The target was spore-associated protein A, from an unclassified Nonomuraea.

Target sequence: MSAKTIVAAYLLVAGTLATAAPAQAATETPQSVCGSGFRVVKDGVRTIKDRQGVELGKVFLLYNRRTGYNCVVTFRTLFDTGHAKTRMSATLTVQTTTPPLTSSKTTSGVYSRHTKPVKLFARGLCVKYSGTIQSVTPAWAGKGGRDKWGNCGR

Starting binder sequence: SQQELARRFKQLLELVLILLQHFEKNPKIFQILEKFAEKNMKSYKKFQETSDEEEQKQILEKILKEFEKMMEEVEKEEEEQRRRNQ

Modelled complex:
């Protein structure tokens, strides 16, 4: 398939969606992806930017008071139409009280809108979180998150 | 409207991403596309930093002209590669 044919096909599809889609898709949220009972915490949102400073998306930290679990999910805000996919990740790290003193979990994959959620039990424990999003070029990726312990409970 | 200009700019960014993915195993065409993709992202950053709609329109119009020139380079390379493979 030639480059010119790809451009023409894209413009036809993109033009149709722009004119015809007033109320099409249910929008997933960090709360819906993490599941019932999860809420975004204070200082639980960080922007992911490429090296030009363009926002690619956001990474979210959520907590479920009932279960004591934290959840991390990464959402794109650029290319969020479903027509393109790039590699994205989400990482949750929990400070533990016994050696090795940390527990960490990462999910990574090629997605159009958001990562799968990462969940770890964290009641009363400090956490760090981060996410990555590959940009328009394969060599470019953005990272965001909090590399300091926080949300340590009461 | 500024919303319409932003939508069109985002479509251009997405189109270039699709082209990069299609030509990932064609080093010469990929390099042409990658060079434009970097310009496109820089241009989009400037677009976001301005609040004036007319200036945003001019930024978009300029990058669309550069896109057309980039496409001419790609098409010439596609033709050259087709001739070499005959």
């Amino acid at each position: 398939m030639s480059a010119k044919t790809i451009v023409a096909a894209y413009l036809l599809v993109a033009g149709t969606l722009a004119t015809a889609a007033p109320a099409q898709a249910a929008t997933e949220t960090p709360q819906s992806v993490c599941g019932s009972g999860f809420r975004v915490v204070k200082d639980g949102v960080r922007t992911i930017k490429d090296r030009q400073g363009v926002e690619l998306g956001k990474v979210f930290l959520l907590y479920n008071r009932r279960t004591g679990y934290n959840c991390v999910v990464t959402f794109r805000t650029l290319f969020d139409t479903g027509h393109a996919k790039t590699r994205m990740s989400a990482t949750l790290t929990v400070q533990t009280t016994t050696p090795p003193l940390t527990s960490s979990k990462t999910t990574s994959g090629v997605y159009s809108r958001h990562t799968k959620p990462v969940k770890l039990f964290a009641r009363g424990l400090c956490v760090k979180y981060s996410g990555t999003i590959q940009s328009v070029t394969p060599a470019w990726a953005g990272k965001g998150g909090r590399d300091k312990w926080g949300n340590c409970g009461r | 409207s500024q919303q319409e200009l932003a939508r069109r700019f985002k479509q251009l960014l997405e189109l270039v991403l699709i082209l990069l993915q299609h030509f990932e195993k064609n080093p010469k065409i990929f390099q042409i596309l990658e060079k434009f993709a970097e310009k496109n992202m820089k241009s989009y950053k400037k677009f976001q930093e301005t609040s004036d709609e007319e200036e945003q329109k001019q930024i978009l119009e300029k990058i669309l002209k550069e896109f057309e020139k980039m496409m001419e380079e790609v098409e010439k390379e596609e033709e050259e590669q087709r001739r070499r493979n005959q």

All structures and binding effects described here were predicted by computation, and none was measured in an experiment.

Round 1 put phenylalanine in place of Leu20, a change predicted to make binding much poorer. In the binder's first helix, leucine had only grazed the target's Val136 and Thr137. The ring packed against both, but the binder's Glu34 lost Thr137 and its Lys45 lost the target's Gly53. The extra bulk may have displaced the second helix, which carried those residues.

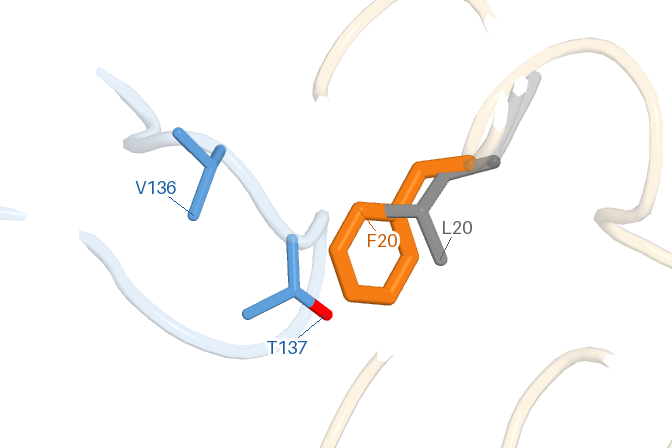
Phenylalanine in place of Leu20 beside Val136 and Thr137, with the old side chain gray, the new one orange and target residues blue. These views use one predicted model apiece and draw its polar contacts as dashes; some don't hold up in repeat predictions, and the text doesn't count them.

Round 2 combined tyrosine in place of Leu17 with glutamate in place of Lys45. Set against the parent sequence (the best design so far), this variant was a much weaker binder in the model. Tyrosine kept leucine's contacts with the target's Phe79, Ala84 and Thr86 but traded Val136 for Trp140. Lysine had lain along the target's Gln52, Gly53 and Val54, a loop that the shorter, acidic glutamate hardly reached. Either change could have been responsible.

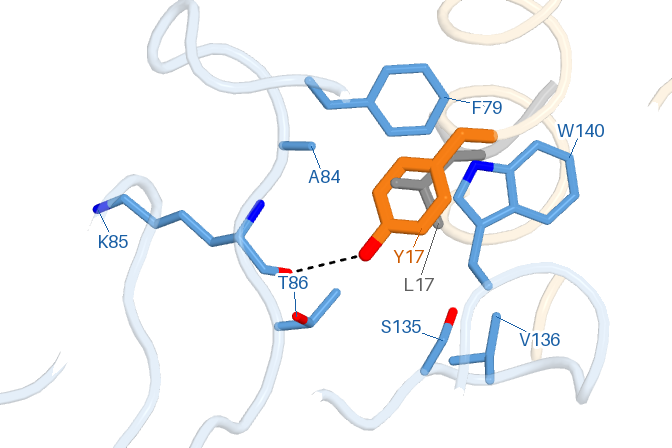
Tyrosine in place of Leu17, with the target's Phe79, Ala84, Thr86, Val136 and Trp140.

In round 3, tyrosine in place of Phe23 was predicted to leave the binder better able to bind, and it was carried forward. At the end of the first helix, the ring still packed against the target's Ala3 and gained a hydrogen bond to its backbone, which phenylalanine's side chain could not make. The binder's Leu13, Val16 and Leu17 also met the target's Trp140, while Leu17 left Ala84, Thr86 and Val136. Both the new bond and this repacking may have helped.

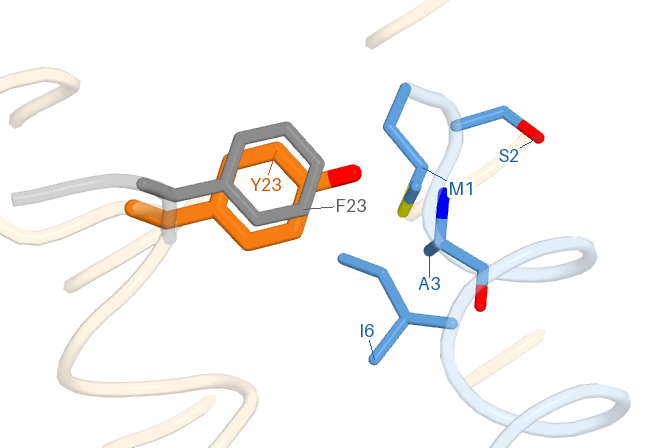
Tyrosine in place of Phe23, with the target's Met1, Ser2, Ala3 and Ile6.

With serine in place of Val16 and histidine in place of Met41 in round 4, binding was expected to be much poorer. Serine gave up valine's contact with the target's Trp140. Histidine, in the second helix, hydrogen-bonded to the target's Asp50 but lost methionine's contact with Leu78. Together, the polar side chains probably covered this hydrophobic surface less well.

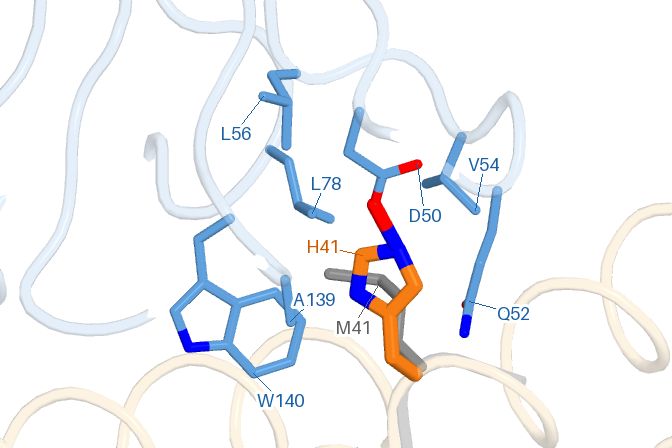
Histidine in place of Met41, with the target's Asp50, Val54, Leu78 and Trp140.

Round 5 introduced isoleucine in place of both Leu13 and Asn40. This variant was a stronger predicted binder and became the parent sequence. Ile13 kept leucine's partners on the target, Leu78, Phe79 and Trp140. Ile40 added packing against Trp140, where asparagine had made no lasting contact, and the binder's Glu14 gained hydrogen bonds to the backbone of the target's His83 and Ala84. Fuller burial of the tryptophan was a plausible benefit, though neither change was tested alone.

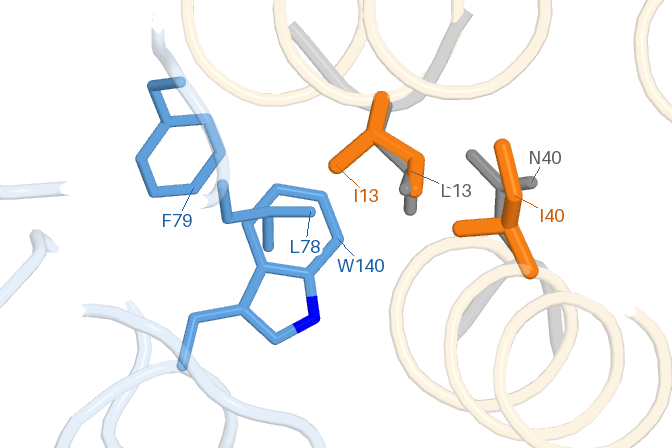
Isoleucine in place of Leu13 and Asn40, with the target's Leu78, Phe79 and Trp140.

In round 6, lysine in place of Arg7 left the modelled binder about as able to bind, and it was not kept. Arginine, early in the first helix, had brushed the target's Ala14 and Ala18, while lysine rested on Ala18. Exchanging positive side chains at this edge seemed to matter little.

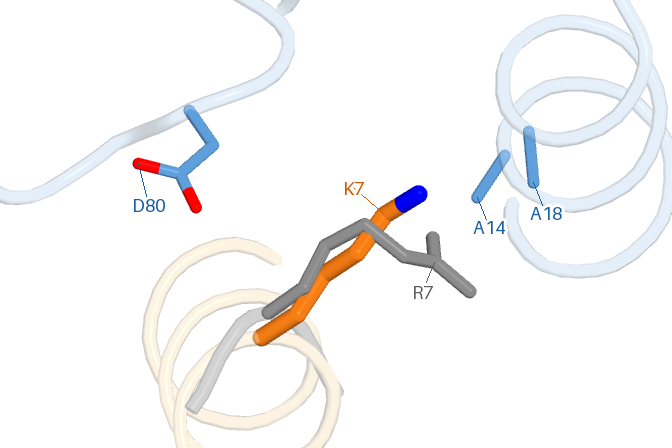
Lysine in place of Arg7, with the target's Ala14, Ala18 and Asp80.

With isoleucine in place of Gln11 and valine in place of Ile40 in round 7, predicted binding was comparable, so the parent sequence stayed. Ile11 kept the packing against the target's Tyr10 and added Ala14, but the backbone hydrogen bond to Tyr10 disappeared. Val40 still reached the target's Trp140, suggesting that a smaller hydrophobic side chain could serve there.

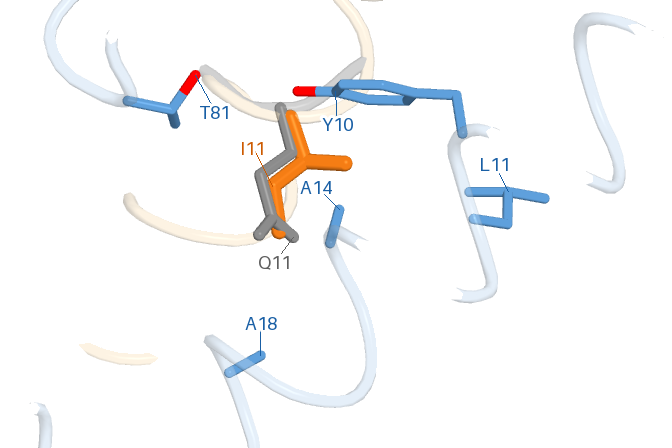
Isoleucine in place of Gln11, with the target's Tyr10, Ala14 and Thr81.

Round 8 tried valine in place of Ile13 and lysine in place of Ile40, giving a much weaker predicted binder than the parent sequence. Valine retained the target's Leu78, Phe79 and Trp140, whereas lysine lost Trp140 and found no steady partner. That made the charged residue the likelier cause, although valine's smaller size could also have contributed.

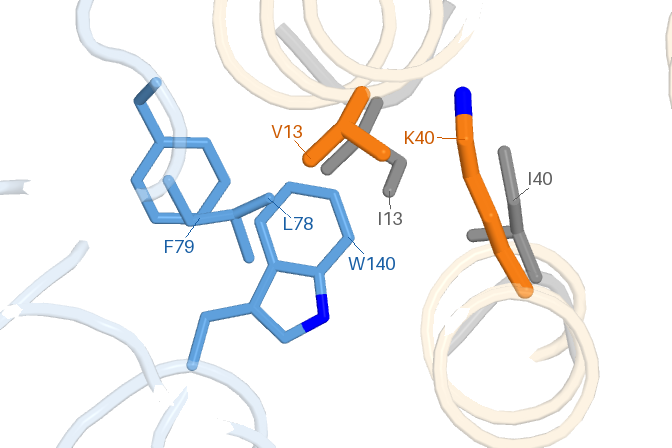
Valine in place of Ile13 and lysine in place of Ile40, with the target's Leu78, Phe79 and Trp140.

In round 9, tryptophan in place of Met41 and glutamate in place of Lys45 were predicted to leave the binder far less able to bind. Of methionine's target partners, Val54, Leu78 and Trp140, tryptophan kept only Val54. Glu45 lost hold of the target's Gln52 and Val54, and backbone hydrogen bonds from the second helix to Gln52 and Trp140 vanished. The rigid ring may have fitted poorly, but the charge reversal could also have loosened the helix.

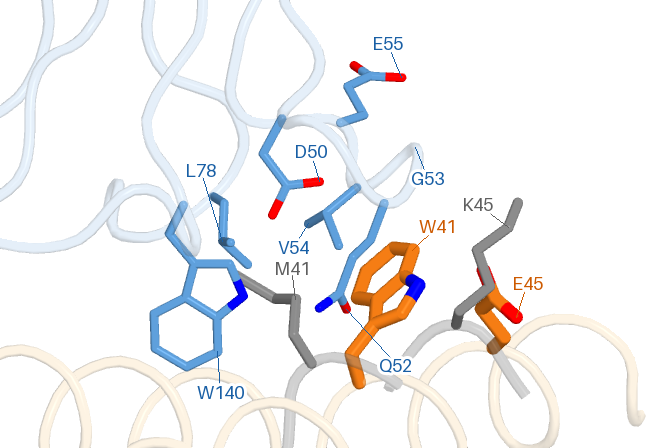
Tryptophan in place of Met41 and glutamate in place of Lys45, with the target's Gln52, Val54, Leu78 and Trp140.

With leucine in place of Gln11 and glutamine in place of Glu75 in round 10, binding was expected to be comparable, and neither was kept. Leu11 preserved both the backbone hydrogen bond and the packing with the target's Tyr10, and added Ala14. In the third helix, position 75 only skimmed the target's Lys4 with or without its charge.

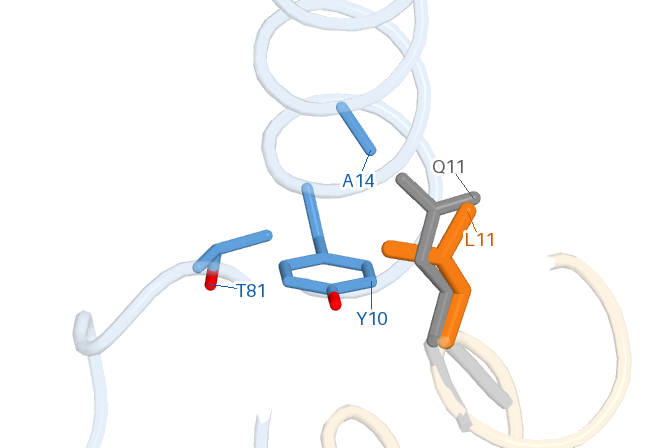
Leucine in place of Gln11, with the target's Tyr10, Ala14 and Thr81.

Round 11 put phenylalanine in place of Leu17, making a weaker predicted binder than the parent sequence. The ring added the target's Thr86 and Ser135 to leucine's Phe79, Ala84 and Trp140. However, the binder's Ile40 lost Trp140 and its Glu38 lost a backbone hydrogen bond to the target's Gln52. As may have happened with tyrosine, a larger side chain here appeared to disturb the second helix.

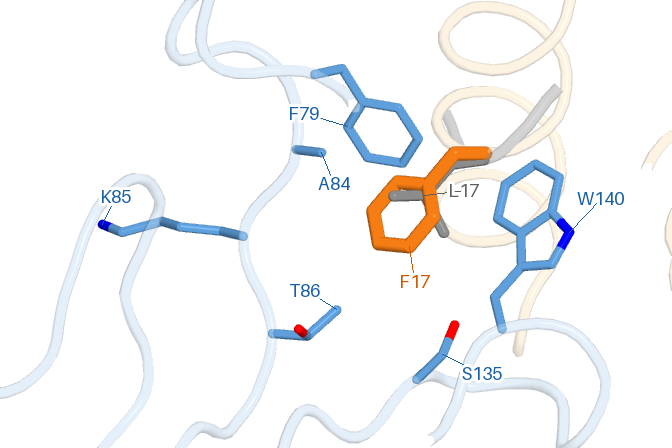
Phenylalanine in place of Leu17, with the target's Phe79, Ala84, Thr86, Ser135 and Trp140.

In round 12, glutamine in place of Glu14 and tyrosine in place of Glu38 left the modelled binder far less able to bind. Gln14 kept the hydrogen bond to the target's Thr81 but lost those to Tyr10 and the backbone of His83 and Ala84. Tyr38 rested on the target's Ala139, giving up a salt bridge with Arg51 and hydrogen bonds to Gln52. Both acidic sites were disrupted, so their costs could not be separated.

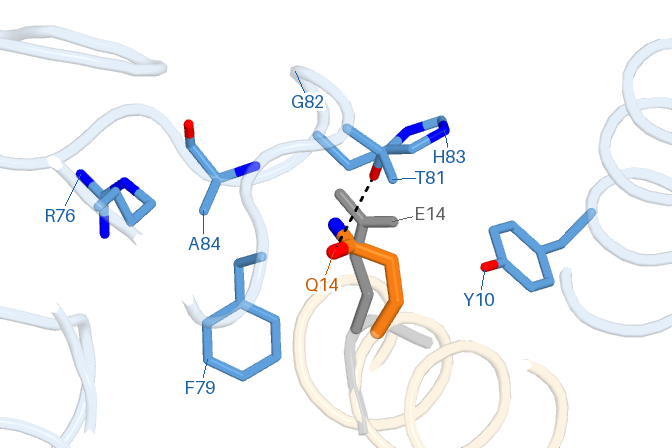
Glutamine in place of Glu14, with the target's Tyr10, Thr81, His83 and Ala84.

When round 13 tested leucine in place of Gln11 alone, predicted binding was comparable, and the parent sequence stayed. Leucine again kept glutamine's contacts with the target's Tyr10 and reached Ala14. That extra hydrophobic contact apparently offered little, and the match with round 10 implied that the change at Glu75 had also been close to neutral.

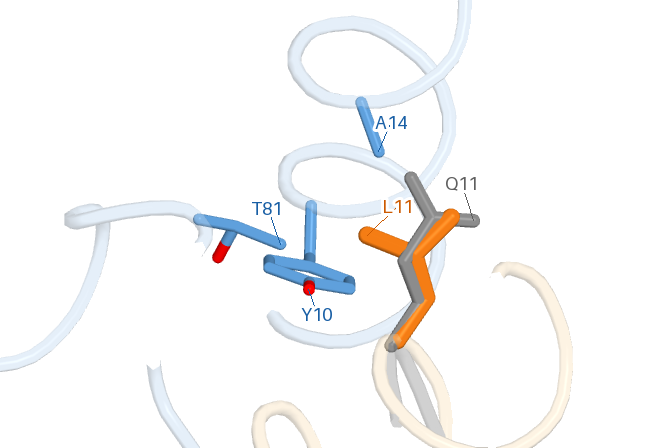
Leucine in place of Gln11, with the target's Tyr10, Ala14 and Thr81.

Round 14 paired lysine in place of Glu14 with methionine in place of Gln48, yielding a much weaker predicted binder. Lysine hydrogen-bonded to the backbone of the target's Thr81 but lost glutamate's bonds to Tyr10, His83 and Ala84. The binder's Lys10 also lost its salt bridge with the target's Asp80, as it had in round 12. Position 48 went from grazing the target's Val54 to no lasting contact, so the loss of Glu14 was the more likely cause.

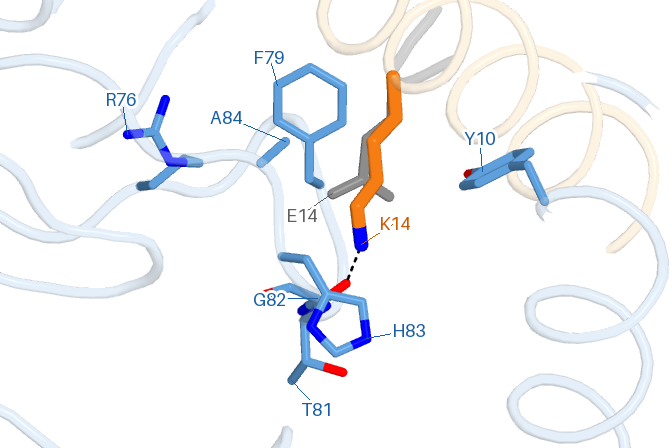
Lysine in place of Glu14, with the target's Tyr10, Phe79, Thr81 and Gly82.

In round 15, glutamine in place of Leu20 and leucine in place of Lys42 were predicted to leave the binder less able to bind. Leu42 preserved lysine's contacts with the target's Gln52. Leu20 had packed against the target's Trp140, which glutamine touched only lightly. Taken with round 1, this suggested that position 20 suited a medium-sized hydrophobic residue, although glutamine was not tested alone.

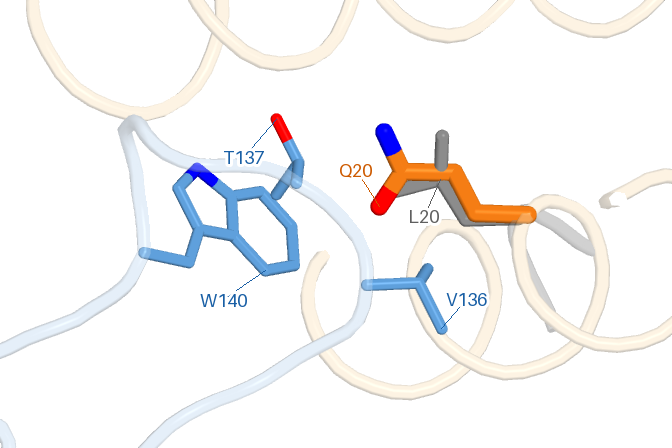
Glutamine in place of Leu20, with the target's Val136, Thr137 and Trp140.

With arginine in place of Glu38 in round 16, binding was expected to be poorer. The salt bridge with the target's Arg51 and the hydrogen bonds to Gln52 gave way to packing against Ala139. This lone change supported a preference for negative charge opposite Arg51.

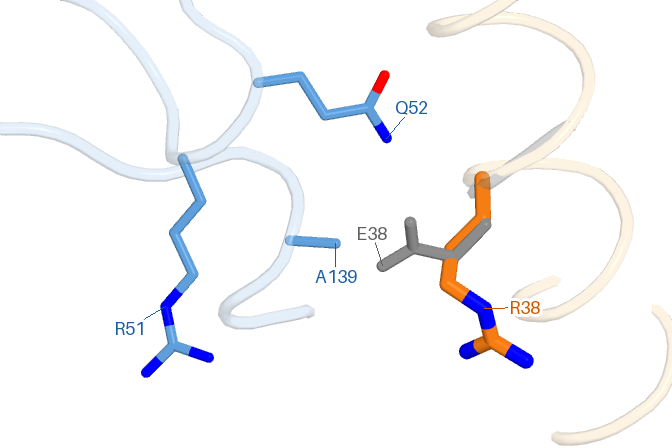
Arginine in place of Glu38, with the target's Arg51, Gln52 and Ala139.

Round 17 placed leucine at both Glu38 and Met41, and the variant was a weaker predicted binder than the parent sequence. Leu38 kept the backbone hydrogen bond to the target's Gln52 and touched Ala139, but could not pair with Arg51. Leu41 held the target's Val54 and Trp140 but, like histidine and tryptophan before it, missed Leu78. Either loss could have accounted for the result.

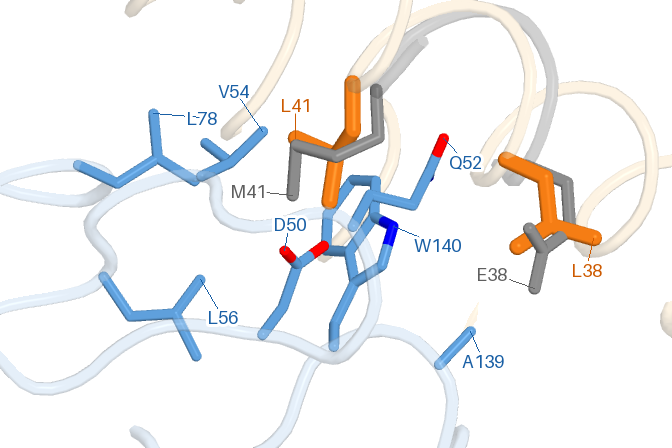
Leucine in place of Met41 and Glu38, with the target's Gln52, Val54, Leu78, Ala139 and Trp140.

In round 18, arginine in place of Gln11 and aspartate in place of Glu38 left the modelled binder better able to bind, and both were carried forward. Arg11 kept the contacts with the target's Tyr10, packed against Thr81 and added a salt bridge with Asp80. Asp38 lost the hydrogen bonds to the target's Gln52 but still paired with Arg51. The new charge pair, unavailable to isoleucine or leucine at position 11, was a plausible source of the gain, though neither change was isolated.

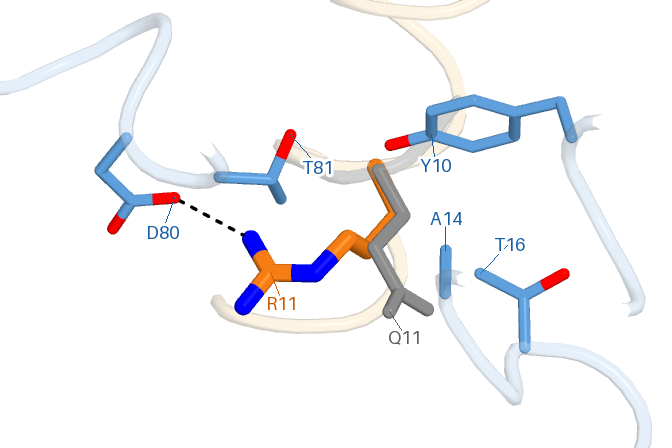
Arginine in place of Gln11, with the target's Tyr10, Asp80 and Thr81.

With methionine in place of Ile18 in round 19, predicted binding was comparable, and the change was not kept. Both side chains packed against the target's Tyr10, whose ring seemed to accept either hydrophobic shape.

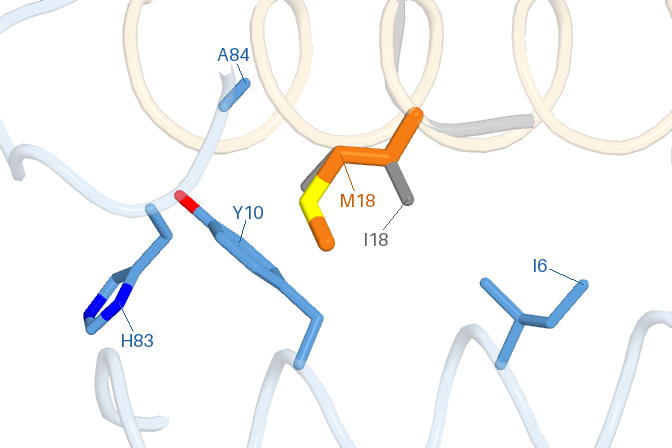
Methionine in place of Ile18, with the target's Ile6, Tyr10, His83 and Ala84.

The best design was the round 18 variant, carrying Arg11, Ile13, Tyr23, Asp38 and Ile40. It was predicted to bind far better than the starting design, with a confidently modelled interface.

Final binder sequence: SQQELARRFKRLIELVLILLQHYEKNPKIFQILEKFADKIMKSYKKFQETSDEEEQKQILEKILKEFEKMMEEVEKEEEEQRRRNQ

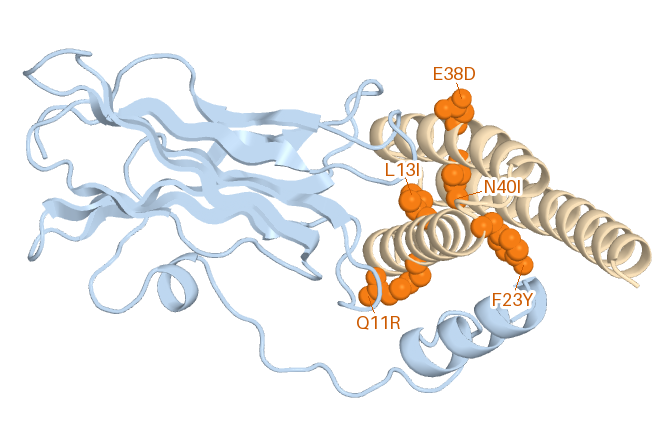
The final complex, with the target pale blue, the binder pale orange and side chains that differ from the start as orange spheres.

The predictions favored a binder that surrounded the target's Leu78, Phe79 and Trp140 with aliphatic side chains. Binder positions 13, 16, 17, 40 and 41 formed this core, with Leu20 at its edge. Isoleucine or valine suited position 40, and flexible methionine was the only residue tried at 41 that reached Leu78. Against the target's N-terminal helix, the favored designs had hydrophobic packing from Leu15, Ile18 and Leu19, and a tyrosine at 23 bonded to the backbone of Ala3.

Around this core, the predictions favored glutamate at binder position 14 for the target's Tyr10 and Thr81, an acid at 38 for Arg51, positive charges at 10 and 11 for Asp80, and lysine at 45 along the Gln52–Val54 loop. Binder positions 7, 18 and 75 tolerated the conservative changes tried. The clearest things to avoid, each tested alone, were phenylalanine at 17 or 20 and arginine at 38. Paired changes also argued, less directly, against polar or charged residues in the core, tryptophan at 41, glutamate at 45 and any loss of the acid at 14.